# Designing an antibody Fv against the cell division protein SepF

The target is the cell division protein SepF, and the binder is an antibody Fv with a heavy and a light chain. No binding was measured: both the structures and the effects described here were computed by a structure prediction model.

Target (SepF): MAMKDIMGKFKSGDEYVEIDMEEEKGDKRLLVEVERLDNYADSDRLQRKVREGSILLVKIKELKAKDMEELKRAVEKLRKTCLAINGDIAGMGEDWLIMTPPSAKVHREEQSN

Starting heavy and light chains: VH: QVQLVQSGAEVKKPGASVKVSCKASGYDFTLNYYHWVRQAPGQGLEWIGKILPFNLEKHFNQKFEDRATLTVDRSTSTVYMELSSLRSEDTAVYYCAKSDFIGMDYWGQGTTVTVSS VL: DIQMTQSPSSLSASVGDRVTITCRTSGNIGNLLAWYQQKPGKAPKLLIYNAKYLADAVPSRFSGSGSGTDYTLTISSLQPEDFATYYCQHKDDDSVTFGGGTKVEIK

This is the structural model for those sequences.
């Protein structure tokens, strides 16, 4: 527990706006967040956000240029997370990844004749 | 699994235009860059430009910027390259290639364009 | 724009030889360099990306090295299927440049 004591000491109106957002648990609009993967440790934050239900657009350009081995390890970790939660992961262009929670998937074109 | 299939050979006269198609299958069409690279007989590889079907972002080699047009048809997973005001120097094999963060890892079979009087 | 100079433009070698091809750039490209192999009548094939990493299914006899403005493709023991033309490539956000190519011929 961490939040309960704040309510006893603060102005209730402003803190209720924060609690109202939690009370509005029904505001489950899918978030699309622009993120960066600049080092391996960033993968922890990205894993958390996709588990929490956000679609992530992840810029990998800087890490790709700096350390391709680190990028590959990070992407593999992220891929495992997306698979484990039944989400999705795909590259976009040359400098981006898309990561999705289970409620969304990356559309893939069917092979045509 | 991943295939890029290009349209057939073209013979054109100087001043005409040519439109080459590149049909993609087996992967995420809209989320990959598609490059066009040409090779004149006995010459090296020359990059023309790239397009990202997702948002129609385009980049061109400055040499071709005023003559090359890149378009997509998402419903058929096809990228098009049109080169206008053709000259004999435009005689080449034209390749499409898909790239991701590694590089141009999949290439079409090439389309021969011959420009002659 | 970054200019790319490959050398040699051609070379003759025998099966089993160690082959070295260089690519020099007009400015520092931060290891954003790739190597491609092309056989006559065929599309190019990616060999090396980011200066030193092998693409999938590329034999370990191929290696890349270098940094800054000087890059090298090495074939440690040339095989019959390695007779081809090799291109270096640099790409940045907006552009792609290929080197002039190096033709590796049978001696």
């Amino acid at each position: 527990m961490a939040m309960k004591d704040i309510m006893g000491k603060f102005k209730s109106g402003d803190e209720y706006v924060e609690i109202d957002m939690e009370e509005e648990k029904g505001d489950k609009r899918l978030l699309v967040e622009v993120e960066r993967l600049d080092n391996y440790a960033d993968s922890d934050r990205l894993q958390r956000k996709v588990r929490e239900g956000s679609i992530l657009l992840v810029k990998i350009k800087e890490l790709k240029a700096k350390d391709m081995e680190e990028l590959k390890r990070a992407v593999e970790k992220l891929r495992k997370t997306c698979l484990a939660i039944n989400g999705d992961i795909a590259g976009m262009g040359e400098d981006w990844l898309i990561m999705t929670p289970p409620s969304a998937k990356v559309h893939r074109e069917e092979q045509s004749n | 699994q991943v295939q890029l299939v290009q349209s057939g050979a073209e013979v054109k006269k100087p001043g005409a235009s040519v439109k080459v198609s590149c049909k993609a299958s087996g992967y995420d069409f809209t989320l990959n860059y598609y490059h066009w690279v040409r090779q004149a007989p006995g010459q090296g590889l020359e990059w023309i430009g790239k397009i990202l079907p997702f948002n129609l972002e385009k980049h061109f080699n400055q040499k071709f910027e005023d003559r090359a047009t890149l378009t997509v048809d998402r419903s058929t997973s096809t990228v098009y390259m049109e080169l206008s005001s053709l000259r004999s120097e435009d005689t080449a094999v034209y390749y499409c290639a898909k790239s991701d963060f590694i590089g141009m890892d999949y290439w079409g079979q090439g389309t021969t364009v011959t420009v002659s009087s | 724009d970054i200019q790319m100079t490959q050398s040699p433009s051609s070379l003759s070698a025998s099966v089993g030889d160690r082959v070295t091809i260089t690519c020099r750039t007009s400015g520092n490209i931060g290891n954003l360099l790739a190597w491609y192999q092309q056989k006559p009548g065929k599309a190019p094939k990616l060999l090396i990306y980011n200066a030193k990493y092998l693409a999938d299914a590329v034999p370990s006899r191929f290696s890349g090295s270098g940094s800054g403005t000087d890059y090298t493709l090495t074939i440690s023991s040339l095989q019959p299927e390695d007779f081809a033309t090799y291109y270096c490539q640099h790409k940045d956000d907006d552009s792609v440049t290929f080197g002039g190519g190096t033709k590796v011929e049978i001696k």

Residues are numbered sequentially along each chain. The site poses a problem of mixed chemistry. A target helix offers lysines (K61, K64) beside greasy residues (A65, M68, L71). Next to it, strands present A90, G91, M92 and L97, while the loops carry acids (E94, D95, E109, E110). A binder therefore has to satisfy positive charge, negative charge and bare hydrophobic surface, all within one footprint. The starting design could not be placed on SepF with any confidence, so its contacts were unknown. It served as the first parent sequence.

## 1. Heavy F101Y with light K91Y and D93N

This variant combined F to Y at position 101 in the third heavy loop with two mutations in the third light loop, K to Y at position 91 and D to N at position 93. What the old residues touched could not be said, for want of a trustworthy pose.

The mutations were predicted to leave the binder's hold on SepF looser than the parent sequence's, which was kept. The variant had no reliable pose either, so the contacts offer no explanation.

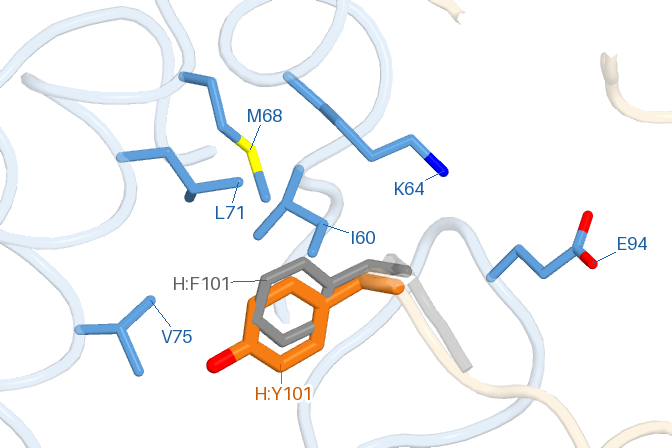
Heavy F101Y, with the old side chain in gray, the new one in orange and target residues, including I60, K64 and E94, in blue. Here and below, any dashes link polar atoms that lie close in one sampled model; the text counts only contacts that most of the models share.

## 2. Heavy L31I and Y33R

Both mutations fell in the first heavy loop: L to I at position 31, a subtle change of shape, and Y to R at position 33, which swapped an aromatic ring for a positive charge. The old contacts were still unknown.

The pair was predicted to be unfavorable for binding, and the parent sequence stayed as it was. Again no dependable pose emerged, and the reason remains open.

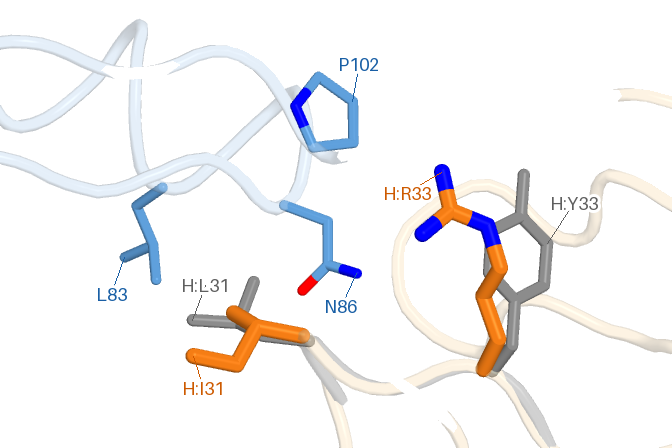
Heavy L31I and Y33R, with the old binder laid onto the new pose, near target residues L83, N86 and P102.

## 3. Heavy L31F and F101T

Here L to F at position 31 added an aromatic ring to the first heavy loop, while F to T at position 101 removed one from the third. Neither old residue had a contact that could be trusted.

Of the two, the better predicted binder of SepF was the parent sequence, by a plain margin. With no settled pose for the variant, its contacts cannot say why.

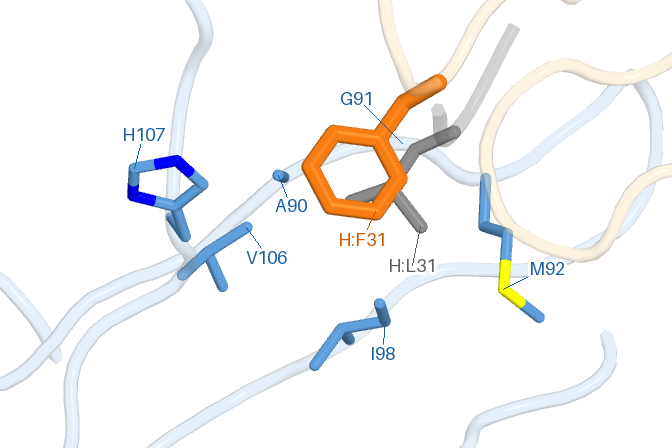
Heavy L31F, near target residues A90, G91, M92 and V106.

## 4. Heavy Y33S and F101I

The same two heavy loops changed again: Y to S at position 33, giving a small polar residue, and F to I at position 101, giving a compact greasy one. The parent's contacts were still undefined.

The variant's hold on the target was predicted to be far tighter than the parent's, and it became the new parent sequence. A usable pose now appeared. Heavy S33 lay against E94, and heavy I101 rested on I60 while its backbone hydrogen-bonded to K64. Isoleucine probably suited greasy I60, though the two mutations were not separated.

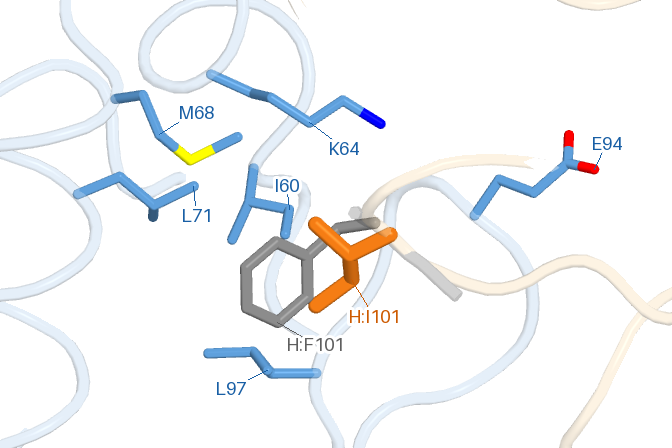
Heavy F101I, near target residues I60, K64, M68 and L97.

## 5. Heavy F29Y and S33T with light N50P

Three mutations were made to the new parent: F to Y at position 29 and S to T at position 33 in the first heavy loop, and N to P at position 50 in the second light loop. Heavy F29 had lain against E109 and heavy S33 against E94. Light N50 had hydrogen-bonded to the backbone of K64 and touched M68.

Together they were predicted to be strongly favorable for binding, and all three were carried forward. Heavy Y29 now only grazed Q111, heavy T33 kept E94, and light P50 sat against K64 and M68. Elsewhere, heavy R74 formed a salt bridge with E109 and heavy I101 reached L97, while light Y49 lost a hydrogen bond to K72. The new pairing of opposite charges at E109 may have helped, but no single mutation can take the credit.

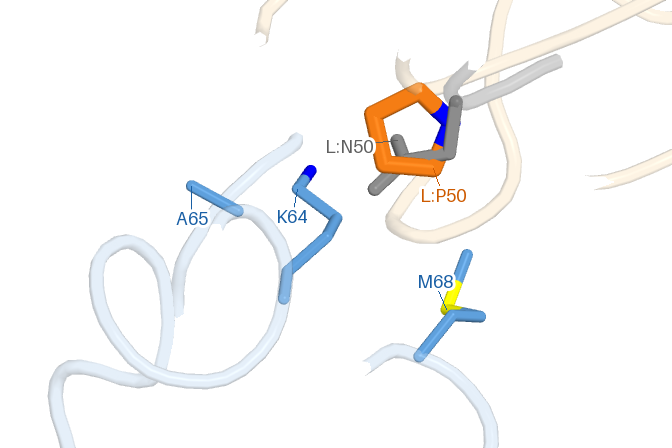
Light N50P, near target residues K64, A65 and M68.

## 6. Heavy L31I and L52N

L to I at position 31 returned, now on the improved parent, joined by L to N at position 52 in the second heavy loop. Heavy L31 had shared a backbone-to-backbone hydrogen bond with G93, and heavy L52 had brushed the same glycine.

Of the two, the better predicted binder was the parent sequence, by a wide margin. The pose shifted: heavy I31 bonded through its backbone to G91 and touched M92, while heavy N52 met nothing steady. Light L32 gained K64, but heavy T30 lost E109, and heavy T33 and H35 lost E94. Losing H35's hydrogen bond to that acid was a likely cost.

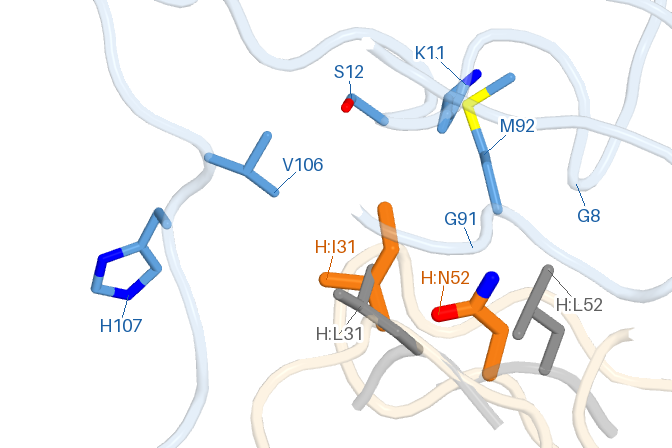
Heavy L31I and L52N, near target residues G91, M92, V106 and H107.

## 7. Heavy D28W and L52Y

D to W at position 28 in the first heavy loop traded a charge for a large ring, and L to Y at position 52 placed another ring in the second. Heavy D28 had skimmed R108 and Q111, and heavy L52 had skimmed G93.

The variant was predicted to hold SepF less tightly than the parent, which was retained. Yet there were gains: heavy W28 covered E109 and bonded to it backbone to backbone, heavy Y52 lay on G93, and heavy Y29 reached V106 and G91, hydrogen-bonding to the latter's backbone. In exchange, the heavy G26 bond to Q111, the T30 contact with E109 and the salt bridge from K50 to E94 all vanished. Losing that charge pair probably outweighed the added surface.

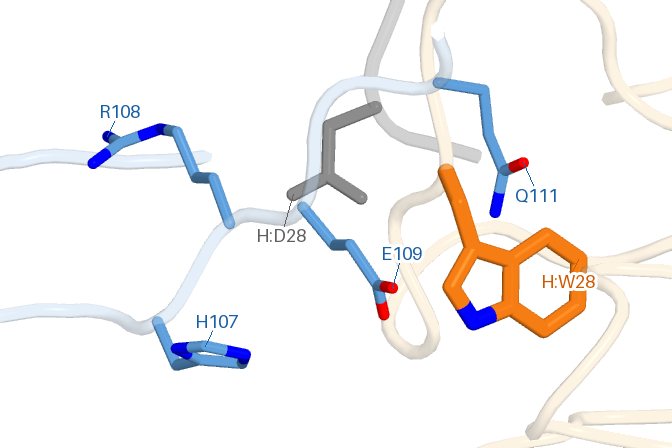
Heavy D28W, near target residues H107, R108, E109 and Q111.

## 8. Heavy Y27E with light Y49F

Y to E at position 27 put an acid in the first heavy loop, and Y to F at position 49 removed a hydroxyl from the light framework. Heavy Y27 had just reached Q111. Light Y49 had both hydrogen-bonded to K64 and rested on it.

The pair was predicted to be unfavorable for binding, and neither mutation was kept. Heavy E27 lost its slight contact, and light F49 still covered K64 but without the hydrogen bond. Phenylalanine has no hydroxyl to offer, which may account for part of the loss.

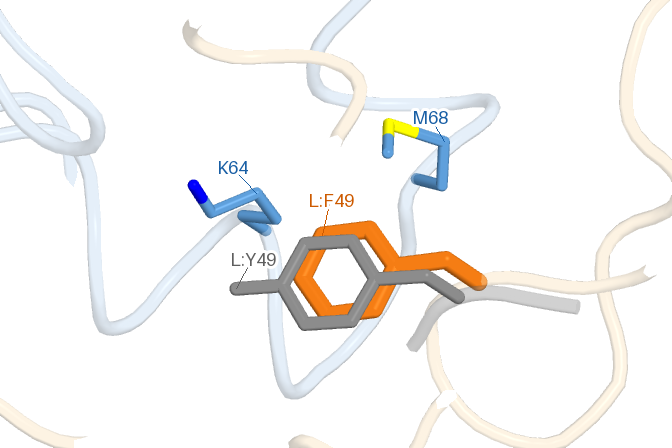
Light Y49F, near target residues K64 and M68.

## 9. Heavy E57L with light Y49R

E to L at position 57 changed a second-loop heavy residue that had no steady contact. Y to R at position 49 replaced the light tyrosine that bonded to K64 with a positive charge.

Of the two, the parent sequence was predicted to be much the better binder. Light R49 moved onto M68 and came near K72, and the pose shifted. Heavy L31 bonded through its backbone to G91, I101 touched G91 and I102 touched K72, but heavy T30 lost E109, and T33 and K50 lost E94. An arginine beside target lysines likely met repulsion.

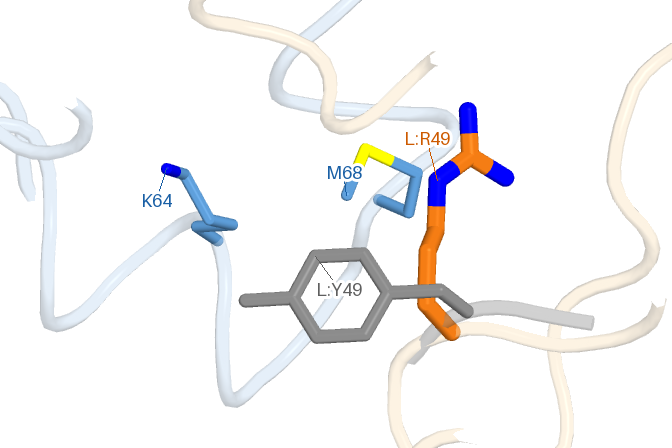
Light Y49R, near target residues K64 and M68.

## 10. Heavy Y29L and E57L with light D93S

Y to L at position 29 and E to L at position 57 made two heavy loops greasier, while D to S at position 93 removed an acid from the third light loop. Heavy Y29 had grazed Q111 and E57 had touched nothing. Light D93 had formed a salt bridge with K61, although it also sat near the acid D95.

The modelled grip was looser than the parent's, so the parent stood. Heavy L29 and L57 found no steady partner, light S93 only brushed K61, and heavy T30 lost E109. Serine carries no charge to pair with the lysine, a plausible part of the cost.

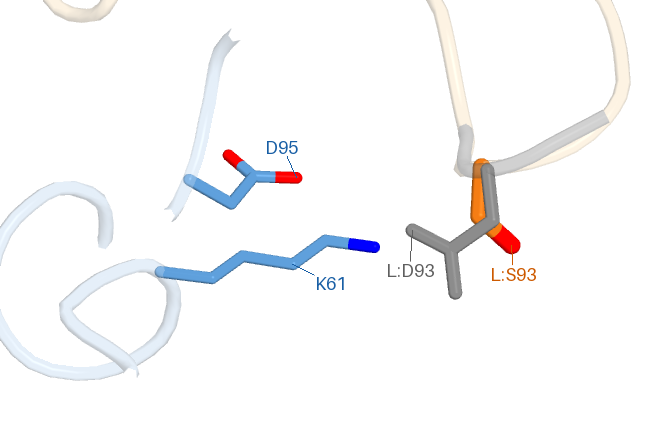
Light D93S, near target residues K61 and D95.

## 11. Heavy G26R and E57V

G to R at position 26 gave the first heavy loop a long, charged side chain, and E to V at position 57 altered the contact-free site in the second. The backbone of heavy G26 had hydrogen-bonded to Q111.

The pair was predicted to be roughly neutral for binding, and the parent sequence was retained. Heavy R26 merely skimmed Q111, and V57 remained without a contact. The lost hydrogen bond was perhaps worth little, or something unseen offset it.

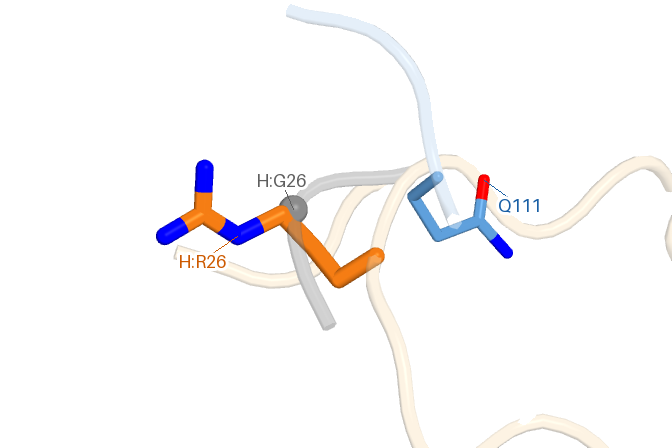
Heavy G26R, near target residue Q111.

## 12. Heavy D28L, L31W and L56F

This variant carried D to L at position 28 and L to W at position 31 in the first heavy loop, and L to F at position 56 in the second. Heavy D28 had brushed R108 and Q111, L31 had bonded through its backbone to G93, and L56 had no steady contact.

Of the two, the better predicted binder was the parent sequence. Heavy W31 kept its backbone bond and covered M92 and V106, Y29 hydrogen-bonded to the backbone of G91, L28 grazed E109, and F56 stayed idle. Against this, heavy F54 came off M92, and T30 and R74 no longer lay against E109. The bulky tryptophan may have displaced neighbors that were already useful.

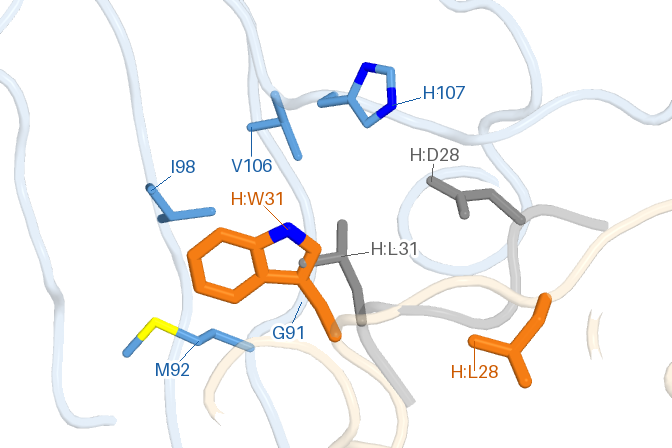
Heavy L31W and D28L, with the old binder laid onto the new pose, near target residues G91, M92 and V106.

## 13. Heavy L56I with light D93M

L to I at position 56 was a mild change at a heavy site without steady contacts. D to M at position 93 replaced the light acid that paired with K61 by a greasy side chain.

The variant's hold was predicted to be far looser, and the parent was kept. Light M93 touched nothing steadily, heavy I56 likewise, and the G26 backbone bond to Q111 disappeared. Methionine cannot form a salt bridge with K61, which probably contributed.

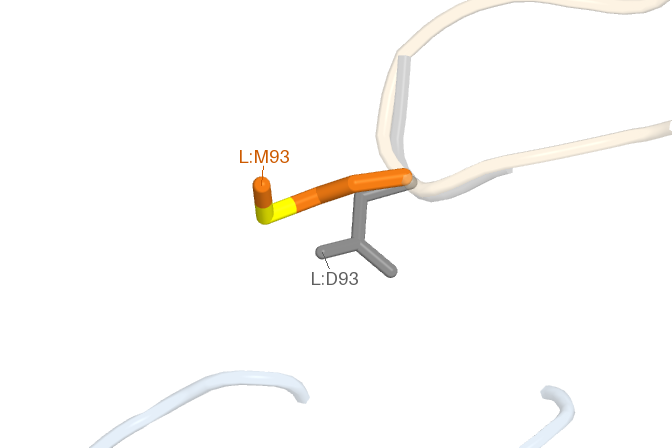
Light D93M, with the old binder laid onto the new pose and no target residue close enough to be drawn.

## 14. Heavy T30N and D100G with light Y49Q

T to N at position 30 altered the first heavy loop, D to G at position 100 stripped a side chain from the third, and Y to Q at position 49 replaced the light framework ring with an amide. Heavy T30 had lain against E109, D100 had skimmed K64, G93 and E94, and light Y49 had bonded to K64.

The trio was predicted to be strongly unfavorable for binding, leaving the parent unchanged. No reliable pose survived, so the damage cannot be traced to one position.

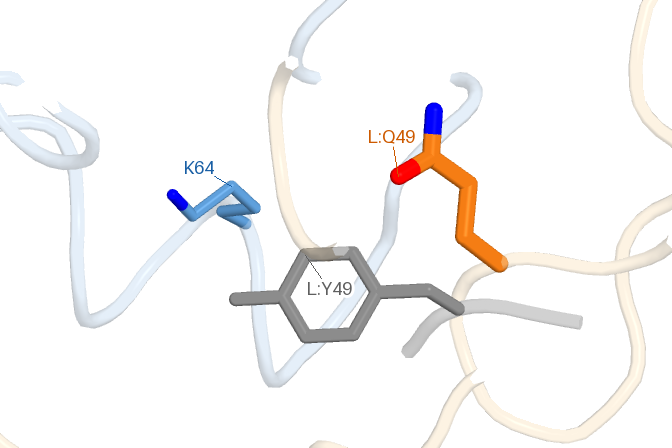
Light Y49Q, near target residue K64.

## 15. Heavy I101F with light L32T and Y49I

I to F at position 101 restored the original heavy residue, while L to T at position 32 in the first light loop and Y to I at position 49 changed the light side. Heavy I101 had covered I60 and L97, with a backbone bond to K64. Light L32 had rested on K61 and A65, and Y49 on K64.

Of the two, the parent sequence was predicted to be by far the better binder. The variant lost its dependable pose, and which mutation did most harm is unknown.

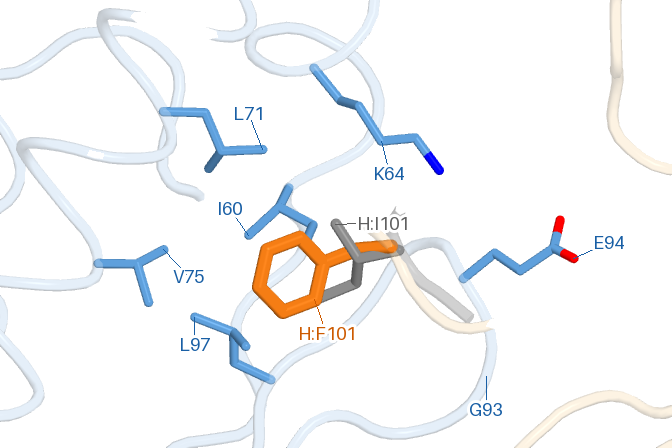
Heavy I101F, near target residues I60, K64, E94 and L97.

## 16. Heavy Y29S, N55Y and E57W

Y to S at position 29 shrank a first-loop heavy residue that grazed Q111. N to Y at position 55 and E to W at position 57 put two large rings in the second loop, where neither old residue had a steady contact.

The modelled hold was much looser than the parent's, and none of the three was adopted. Heavy Y55 touched V106 and hydrogen-bonded to the backbone of G91, and W57 covered M92, but S29 touched nothing. The pose shifted, moving heavy T30 and L31 toward A90 and G91 and costing contacts with G93, E109 and Q111. The bulk of the new rings may have forced that move.

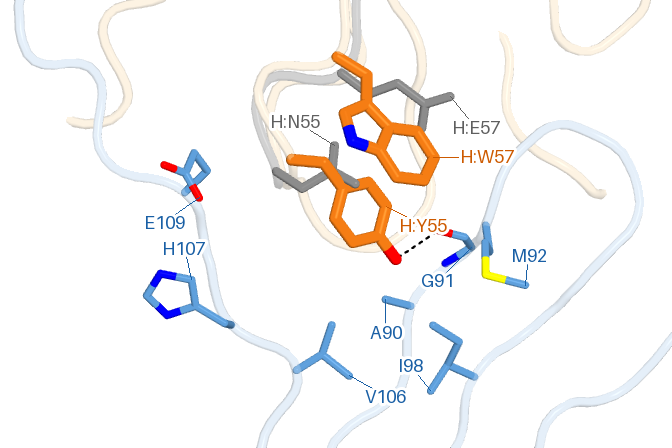
Heavy N55Y and E57W, with the old binder laid onto the new pose, near target residues G91, M92 and V106.

## 17. Heavy G26P and D100S with light Y53G

G to P at position 26 changed the first heavy loop, D to S at position 100 the third, and Y to G at position 53 the second light loop. Heavy G26 had bonded through its backbone to Q111, D100 had brushed K64, G93 and E94, and light Y53 had covered M68 and E69.

Together they were predicted to be strongly unfavorable for binding, and the parent remained. Heavy P26 and light G53 touched nothing, and S100 only grazed G93 and E94. Heavy I101 traded L97 for E94, and the salt bridges from K50 to E94 and R74 to E109 broke. Glycine has no side chain to cover M68, one likely cost among several.

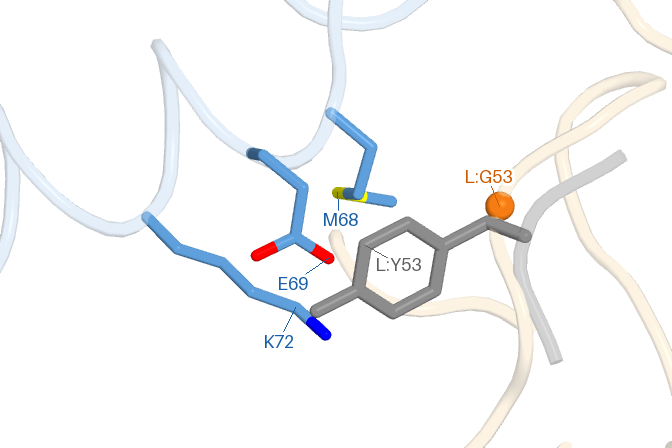
Light Y53G, near target residues M68, E69 and K72.

## 18. Heavy L56G with light L32Y

L to G at position 56 removed a heavy side chain that had no steady contact. L to Y at position 32 enlarged the light residue resting on K61 and A65.

Of the two, the better predicted binder was the parent sequence. Light Y32 kept both neighbors and added a hydrogen bond to the backbone of K61. On the heavy side, however, G26 lost Q111, K50 lost its salt bridge with E94, and F54 lost M92. The broken charge pair probably outweighed the local gain.

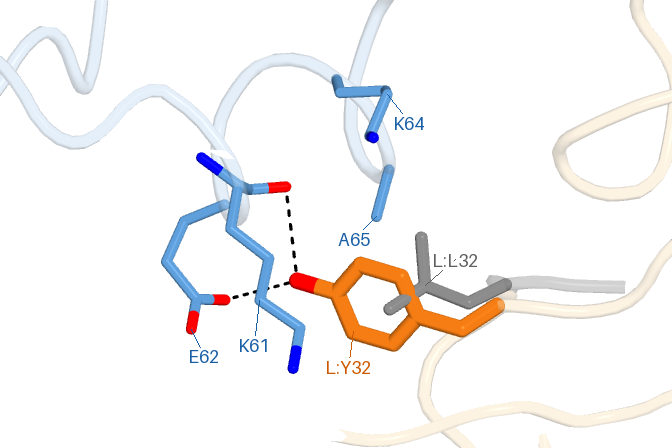
Light L32Y, near target residues K61, E62, K64 and A65.

## The best design and what this target wants

The best design was the parent sequence set by the fifth variant, with heavy Y29, T33 and I101 and light P50. It was predicted to bind far better than the start, through an interface modelled with moderate confidence.

Best heavy and light chains: VH: QVQLVQSGAEVKKPGASVKVSCKASGYDYTLNTYHWVRQAPGQGLEWIGKILPFNLEKHFNQKFEDRATLTVDRSTSTVYMELSSLRSEDTAVYYCAKSDIIGMDYWGQGTTVTVSS VL: DIQMTQSPSSLSASVGDRVTITCRTSGNIGNLLAWYQQKPGKAPKLLIYPAKYLADAVPSRFSGSGSGTDYTLTISSLQPEDFATYYCQHKDDDSVTFGGGTKVEIK

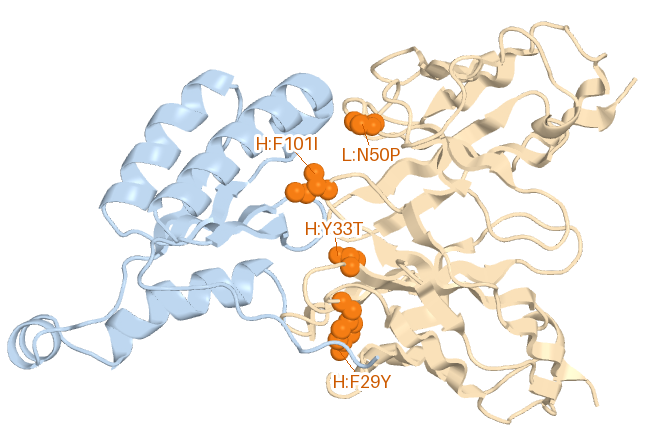
The whole final complex, with the target in pale blue, the binder in pale orange, and the side chains that differ from the start as orange spheres.

Every variant changed more than one residue, so these lessons describe what the predictions favor, not proven effects of single positions.

On the heavy chain, the predictions favor a compact, greasy residue at position 101, against I60 and L97; F, Y and T all appeared in weaker designs. E94 wants a positive charge and small polar partners: K50 supplies the salt bridge, H35 and S99 hydrogen bonds, and T33 a close fit. R74 does a similar job at E109, beside T30. F54 covers M92, and L31 meets G93 through its backbone; I, F and W at position 31 all came with losses.

On the light chain, tyrosine is favored at position 49, where it both covers K64 and hydrogen-bonds to it; F, R, Q and I each appeared in weaker variants. An acid at position 93 suits K61, despite D95 nearby. L32, P50 and Y53 cover the helix around A65 and M68.

The predictions advise against adding positive charge beside the target's lysines, removing the acid at light 93, or crowding the first two heavy loops with large rings. New contacts there repeatedly came at the expense of those with E94 or E109. Heavy 56 and 57 touched nothing steadily in the best design, and no replacement tried there brought a predicted gain.